Client: My target is elongation factor Tu from Microbacterium: MGLFRRAERVAQPHPAAAGPFRFEVDDVFVITFRGPVFTGRVASGSIAQGAAVVLEREGGNLSGVVKEINVRRRKRDMTTAGDEAGLMIDGIGVDDLPLRPTGDGHVIDSAALRGAVIRAV

The starting nanobody, numbered sequentially, is: QVQLVETGGGLVQAGGSLRLSCVASGGTSSINTVGWFRQAPGKERDFVAGIDLDSGRTYYQDSVKGRFTISRDNAKNTVYLQMNSLKPEDTAVYYCKAETLWVDGGYSLRIVWGRGTLVTVSS

The two are predicted to dock like this:
């Protein structure tokens, strides 16, 4: 039981690493002074800092450029399929997103971003 | 868990100076931003100054620009607020706030406040 599982886990690369970039948005946080950070999972492909992207969402599409990538609490030059990541996108700010105010600032209206995806251009 | 402790408050005459320290401790990863806020009696907590710890960019409320300076010492896990040319209207409890984008089974934004330090500026 354990031997089969260990060998199988070690030998398997992530099958979606090839292909077009697709990032499935799970949540969006607003960090003071920095603006929105899109958190989620890379479903396929890879993307690098500086790449042009489109946020596809219910209210329409928003274009931008990947400004910063965070994977596992570290800034990275790129992210690839299988990663959980946070993306900051130049060109998409708080004013572009459905946010609601709180006592400390703004929180995300998560229902408005359900099913949102970030793709490469 | 991140904990923040402010020190350096006290009584000072108008025109004087104080330096506040915000020391971060506990099971921290990387803190993204630190801000100083103040609350005078009967008032809401107001933003004073902030720093983005990744870029080093600083931000100031208009009423403190040119008088207050925010800075950091990464080796000591400390953010400072140098307060010069103090005025009686600067009297308040000063709080530091840290924001951390944390990963533990998914992303979350963690916000931590210190307990505050009292600054009293006499005329």
């Amino acid at each position: 039981m354990g031997l089969f599982r260990r060998a199988e886990r070690v030998a398997q690369p992530h099958p979606a690493a090839a292909g077009p970039f697709r990032f499935e948005v799970d949540d969006v946080f607003v960090i003071t002074f920095r603006g929105p950070v899109f958190t989620g999972r890379v479903a396929s492909g890879s993307i690098a800092q500086g790449a042009a992207v489109v946020l596809e969402r219910e209210g329409g599409n928003l274009s931008g450029v990947v400004k910063e990538i965070n994977v596992r609490r570290r800034k990275r030059d790129m992210t690839t399929a299988g990663d959980e990541a946070g993306l900051m996108i130049d060109g998409i700010g708080v004013d572009d997103l459905p946010l609601r105010p709180t006592g400390d600032g703004h929180v995300i209206d998560s229902a408005a971003l359900r099913g949102a995806v970030i793709r490469a251009v | 868990q991140v904990q923040l402790v402010e020190t350096g408050g006290g009584l000072v005459q108008a025109g004087g100076s104080l330096r506040l320290s915000c020391v971060a401790s506990g099971g921290t990863s990387s803190i993204n931003t630190v801000g100083w806020f103040r609350q005078a009696p009967g008032k809401e907590r107001d933003f004073v100054a902030g720093i983005d710890l990744d870029s080093g960019r600083t931000y100031y409320q208009d009423s403190v620009k040119g008088r207050f300076t925010i800075s950091r010492d990464n080796a000591k896990n400390t953010v400072y607020l140098q307060m010069n040319s103090l005025k009686p209207e600067d009297t308040a409890v000063y709080y530091c706030k840290a924001e951390t984008l944390w990963v533990d089974g998914g992303y979350s934004l963690r916000i931590v406040w210190g307990r505050g330090t009292l600054v009293t500026v006499s005329s």

Consultant: Every structure and outcome here is a computed prediction, untested by experiment.

Client: What happens with Leu101→Ile, Trp102→Gln, Tyr107→His and Leu109→Lys in CDR3?

Consultant: That candidate ranks worse than the start, and its placement is uncertain. Originally, Leu101 and Leu109 meet the target's hydrophobic patch around Phe29, Trp102 rests against target Arg73, and Tyr107 hydrogen-bonds to target Asn70 and Gly86. Any of these swaps could be responsible.

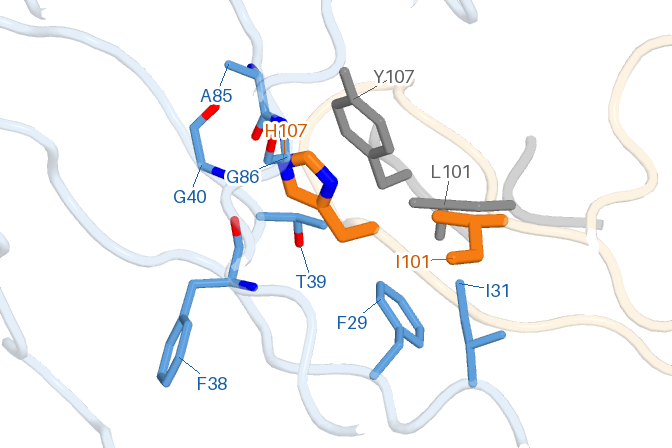
Tyr107→His and Leu101→Ile are overlaid on the starting pose near target Phe29, Ile31 and Thr39, with old side chains gray, new ones orange and target residues blue. Each close-up shows one of several predicted models, with close polar atoms joined by dashes; the text follows the consensus of the predictions, so the two can differ.

Client: And Leu109→Val alone?

Consultant: It ranks far worse, with no reliable binding geometry. Valine is also hydrophobic, but may be too short to reach target Phe29 as leucine does.

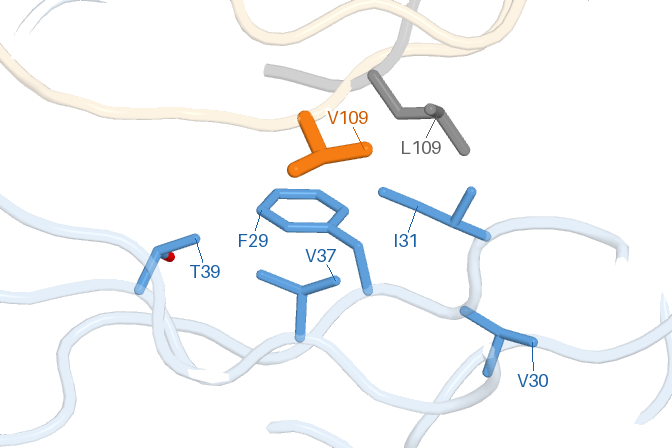
Leu109→Val is shown with target Phe29, Val30 and Ile31.

Client: How about Ser29→Phe, Tyr59→Phe, Val103→Pro and Leu109→Glu?

Consultant: Worse, and the arrangement is unresolved. In the starting nanobody, Ser29 and Val103 lie by target Arg73, and Tyr59 meets target Phe33. Putting glutamate's charge beside target Phe29 is one plausible cost.

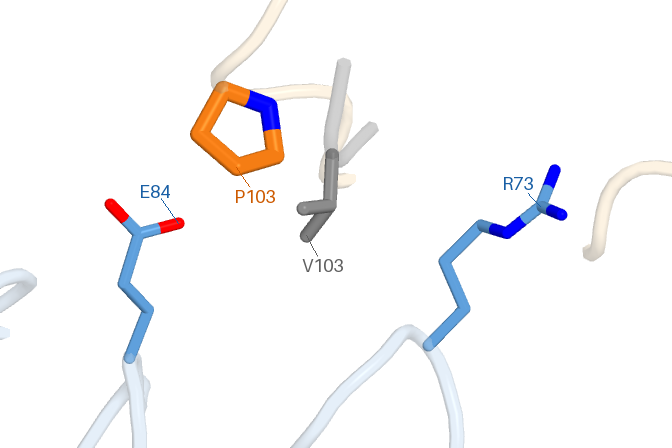
Val103→Pro is overlaid on the starting pose beside target Arg73 and Glu84.

Client: What does Tyr107→Asp do?

Consultant: It ranks worse and leaves the docking uncertain. Besides hydrogen-bonding, the tyrosine covers target Thr39, Glu84 and Ala85. Aspartate offers less nonpolar surface and might be repelled by Glu84.

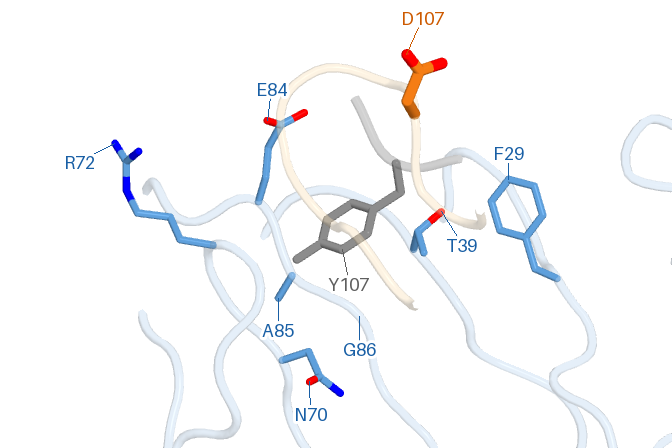
Tyr107→Asp appears with target Thr39, Asn70 and Glu84.

Client: Suppose we combine Asp54→Asn, Tyr59→Leu, Leu101→Ile and Tyr107→Arg?

Consultant: The combination ranks worse, without a dependable structure. Neutral asparagine cannot keep the salt bridge from CDR2's Asp54 to target Arg34, but the other swaps also alter contacting residues, so the cause stays open.

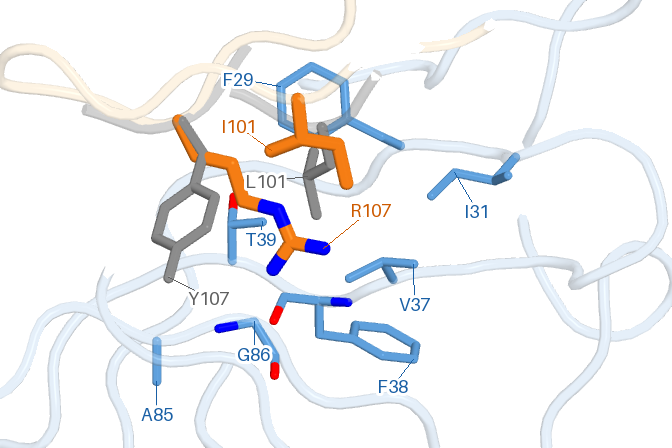
Tyr107→Arg and Leu101→Ile are overlaid on the starting pose near target Phe29, Ile31 and Thr39.

Client: What about Gly50→Val, Leu101→Arg, Ser108→Gly and Leu109→Phe?

Consultant: This one ranks far worse and cannot be placed reliably. The nanobody's Gly50 and Ser108 only graze the target, whereas Leu101 sits against target Phe29, Ile31 and Val37. A charged arginine there may be costly.

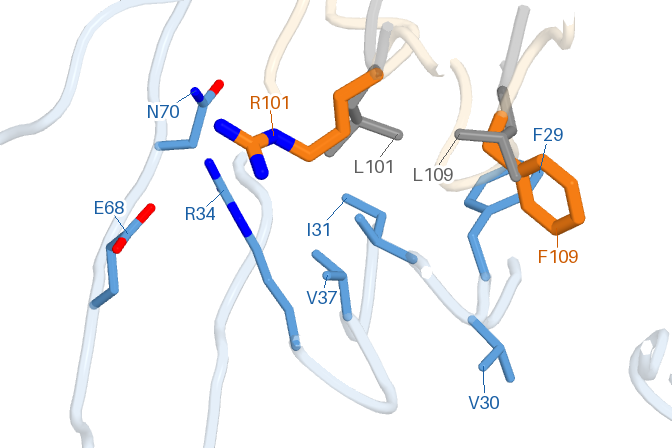
Leu109→Phe and Leu101→Arg are overlaid on the starting pose by target Phe29, Ile31 and Val37.

Client: And Asn32→Ser, Asp54→Pro, Leu101→Ile and Leu109→Gly?

Consultant: Far worse, with the new contacts unclear. Asn32 originally lies against target Ile31 and Arg34. Proline removes a charge partner for Arg34, and glycine removes a side chain touching target Phe29; either could contribute.

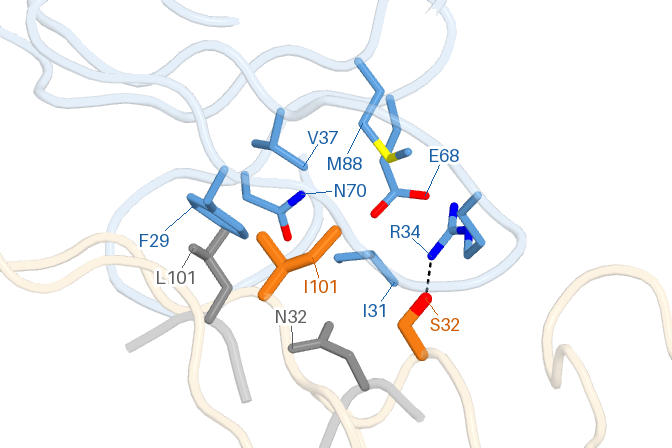
Leu101→Ile and Asn32→Ser are drawn with target Phe29, Ile31 and Arg34.

Client: What comes of Asn32→Asp alone, in CDR1?

Consultant: It ranks far better and becomes the current lead. Aspartate keeps the backbone hydrogen bond with target Arg34 and adds a salt bridge to it. Its contact with target Ile31 goes, and the nanobody's Asp52 nestles less against Arg34. A similarly sized side chain with a complementary charge probably explains the gain.

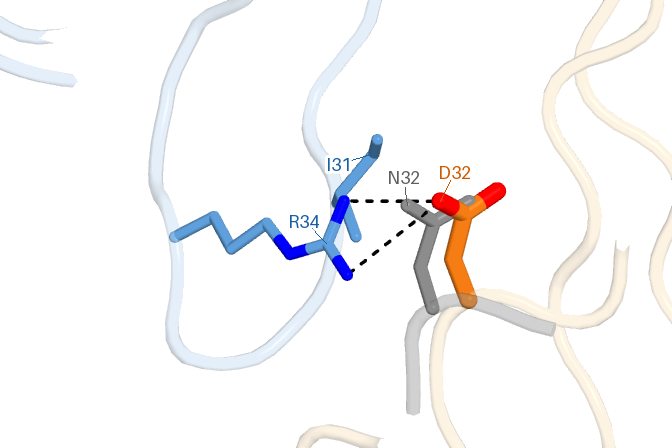
Asn32→Asp is shown beside target Ile31 and Arg34.

Client: On that lead, how do Leu101→Phe, Gly105→Leu, Ser108→Thr and Ile111→Val fare?

Consultant: They rank worse. Position 101 trades target Phe29 for Val37 and Thr39, while the other new side chains only brush the target. The nanobody's Asp104 gains a salt bridge to target Arg73, but Tyr107 loses a hydrogen bond to target Asn70, which may matter more.

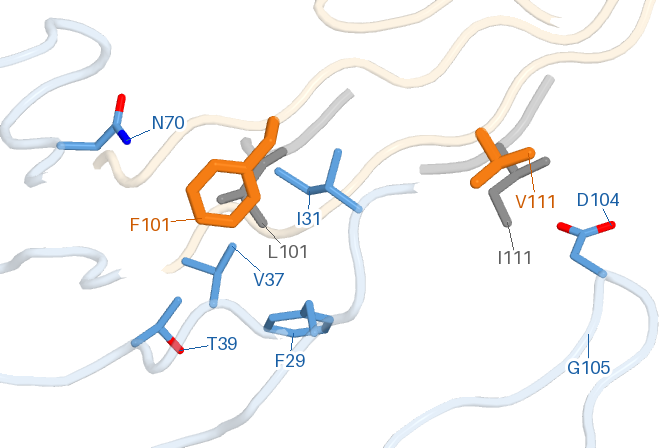
Leu101→Phe and Ile111→Val appear with target Ile31, Val37, Thr39 and Asp104.

Client: And Leu101→Phe by itself?

Consultant: Also worse. The ring keeps target Phe29 and Ile31 and reaches Val37, Thr39 and Asn70, while the nanobody's Val103 gains backbone hydrogen bonds to target Arg72 and Arg73. However, Tyr107 loses its bonds to Asn70 and its contact with target Ala85. The two aromatic rings may compete for space.

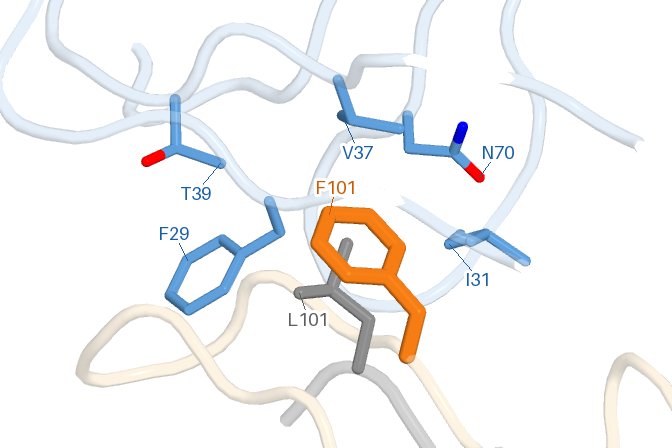
Leu101→Phe is drawn with target Phe29, Ile31, Val37, Thr39 and Asn70.

Client: What about Val34→Met, Leu101→Phe, Gly106→Arg and Tyr107→Pro?

Consultant: This candidate ranks better and is now the current lead. The nanobody shifts, with Phe101 making the same broad contacts and Pro107 resting on target Phe29 and Thr39 without tyrosine's hydrogen bonds. Asp32 gains a salt bridge to target Lys75, and Ser29 a hydrogen bond to target Arg73. Met34 and Arg106 make little contact. Compact proline may leave room for phenylalanine, though nothing isolates that effect.

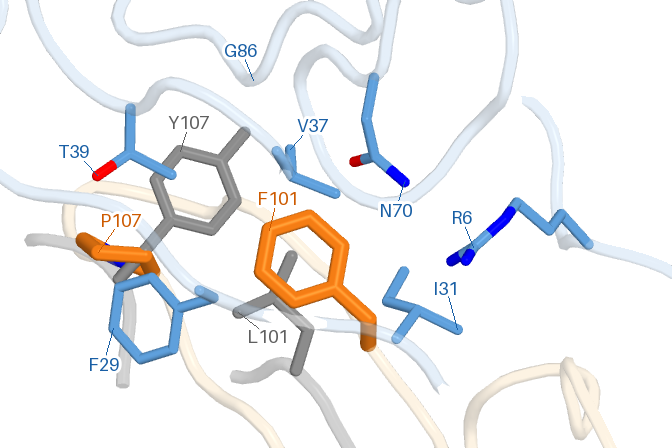
Tyr107→Pro and Leu101→Phe are shown with target Phe29, Ile31, Thr39 and Asn70.

Client: From there, what do Ser29→Arg, Asp32→Leu, Asp52→Glu and Phe101→Ile do?

Consultant: They rank far worse. The binder moves, and although Glu52 still pairs with target Arg34, Leu32 loses the salt bridges to target Arg34 and Lys75. Arg29 drops the hydrogen bond to target Arg73, and Ile101 retains only target Ile31. Both charge pairing and hydrophobic coverage suffer, probably adding up.

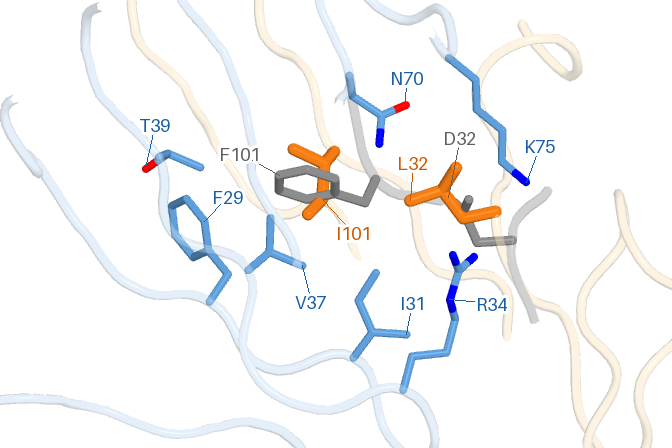
Phe101→Ile and Asp32→Leu appear with target Ile31, Arg34, Val37 and Lys75.

Client: How does Ser30→Asn compare?

Consultant: It ranks about the same, so the lead stays. Neither side chain holds a lasting contact with the target. Neighbouring Ser29 loses its hydrogen bond to target Arg73, suggesting that bond matters little.

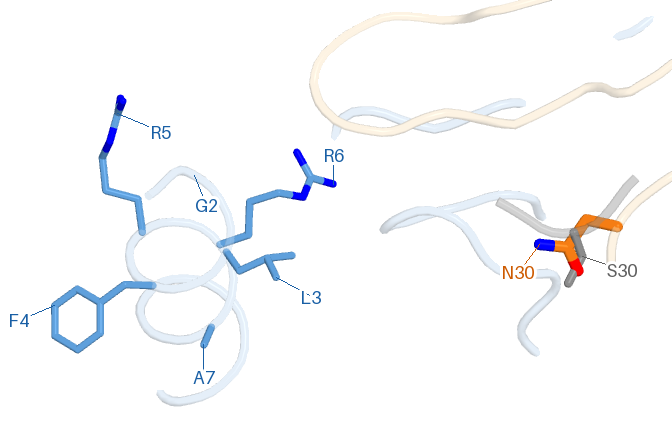
Ser30→Asn is shown with target residues Gly2 through Ala7.

Client: And Thr28→Val, Asp32→Pro, Gly50→Lys and Leu109→Ile?

Consultant: Far worse, with no trustworthy placement. Valine lacks the hydroxyl of Thr28, which hydrogen-bonds to target Arg73, and proline lacks Asp32's charge. Lysine adds bulk near target Phe33, and isoleucine reshapes the contact with target Phe29. Their effects cannot be separated.

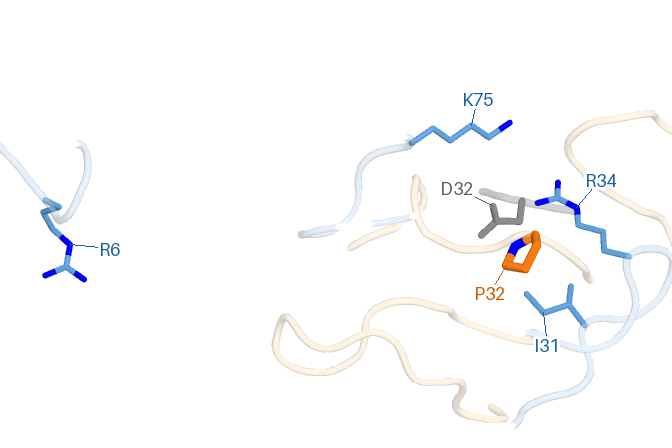
Asp32→Pro is drawn with target Ile31, Arg34 and Lys75.

Client: What of Ser30→Leu, Tyr59→Gly, Asp104→Ile and Leu109→Phe?

Consultant: The result ranks far worse. In a shifted arrangement, Phe109 extends from target Phe29 to Val30 and Ile31, and Leu30 grazes target Arg73. But Gly59 nearly loses target Phe33, Ile104 cannot form a salt bridge with Arg73, and Asp32 parts from target Lys75. Those losses plausibly outweigh the added hydrophobic contact.

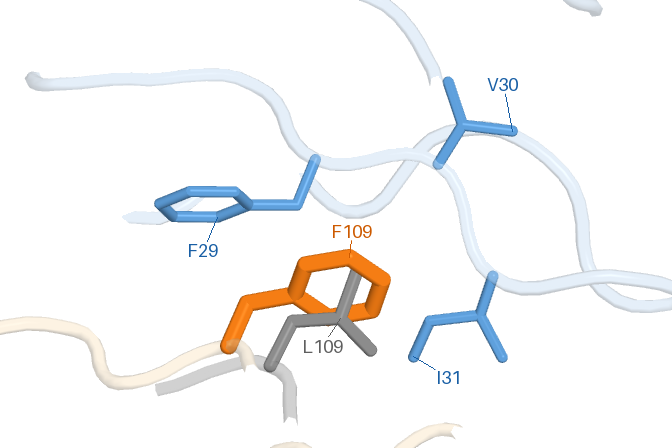
Leu109→Phe appears beside target Phe29, Val30 and Ile31.

Client: And Phe101→Trp?

Consultant: That ranks far worse. The larger ring gives up target Thr39 and reaches Glu68. The nanobody shifts, separating Asp54 from target Arg34 and breaking Ser29's bond to target Arg73. Tryptophan seems too bulky to fit while preserving the surrounding contacts.

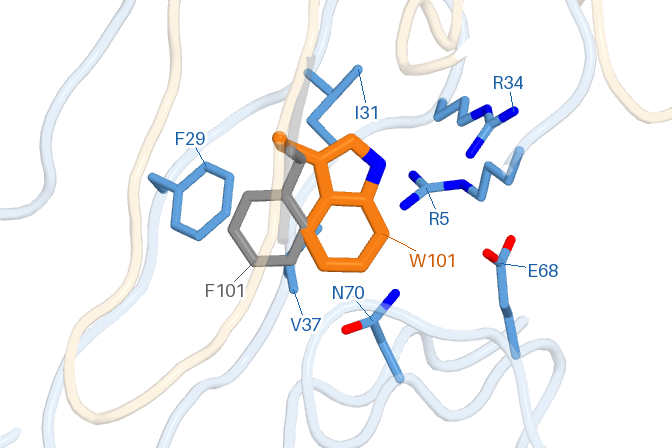
Phe101→Trp is shown with target Phe29, Ile31, Val37, Glu68 and Asn70.

Client: Which design comes out best overall?

Consultant: The one carrying Asn32→Asp, Val34→Met, Leu101→Phe, Gly106→Arg and Tyr107→Pro. It ranks far better than the start, with a confidently predicted interface.

Its sequence is: QVQLVETGGGLVQAGGSLRLSCVASGGTSSIDTMGWFRQAPGKERDFVAGIDLDSGRTYYQDSVKGRFTISRDNAKNTVYLQMNSLKPEDTAVYYCKAETFWVDGRPSLRIVWGRGTLVTVSS

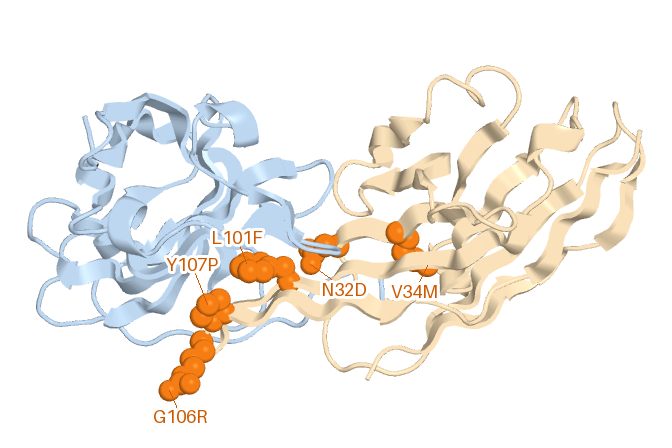
The whole final complex is shown with the target pale blue, the binder pale orange and side chains that differ from the start as orange spheres.

Client: What does this target want from a binder?

Consultant: The predictions favor acidic side chains facing its basic residues. The binder's Asp32, the clearest single gain, joins Asp52 and Asp54 around target Arg34, with Asp32 and Asp54 also reaching Lys75. Binder Asp104 pairs with target Arg73.

They also favor well-fitted nonpolar side chains on the strands bearing target Phe29, Ile31, Val37 and Thr39: Leu109, plus Phe101 when accompanied by Pro107 and the swaps that came with it. Around these, binder Thr33, Phe47 and Tyr59 surround target Phe33, Glu99 hydrogen-bonds to target Thr32, and Val103 makes backbone bonds to target Arg72 and Arg73, though no single swap tests them.

In the binder, the predictions argue against valine at 109, aspartate at 107, tryptophan at 101, and Phe101 beside Tyr107. Less directly, they discourage removing the acidic residues or placing charges against the hydrophobic patch.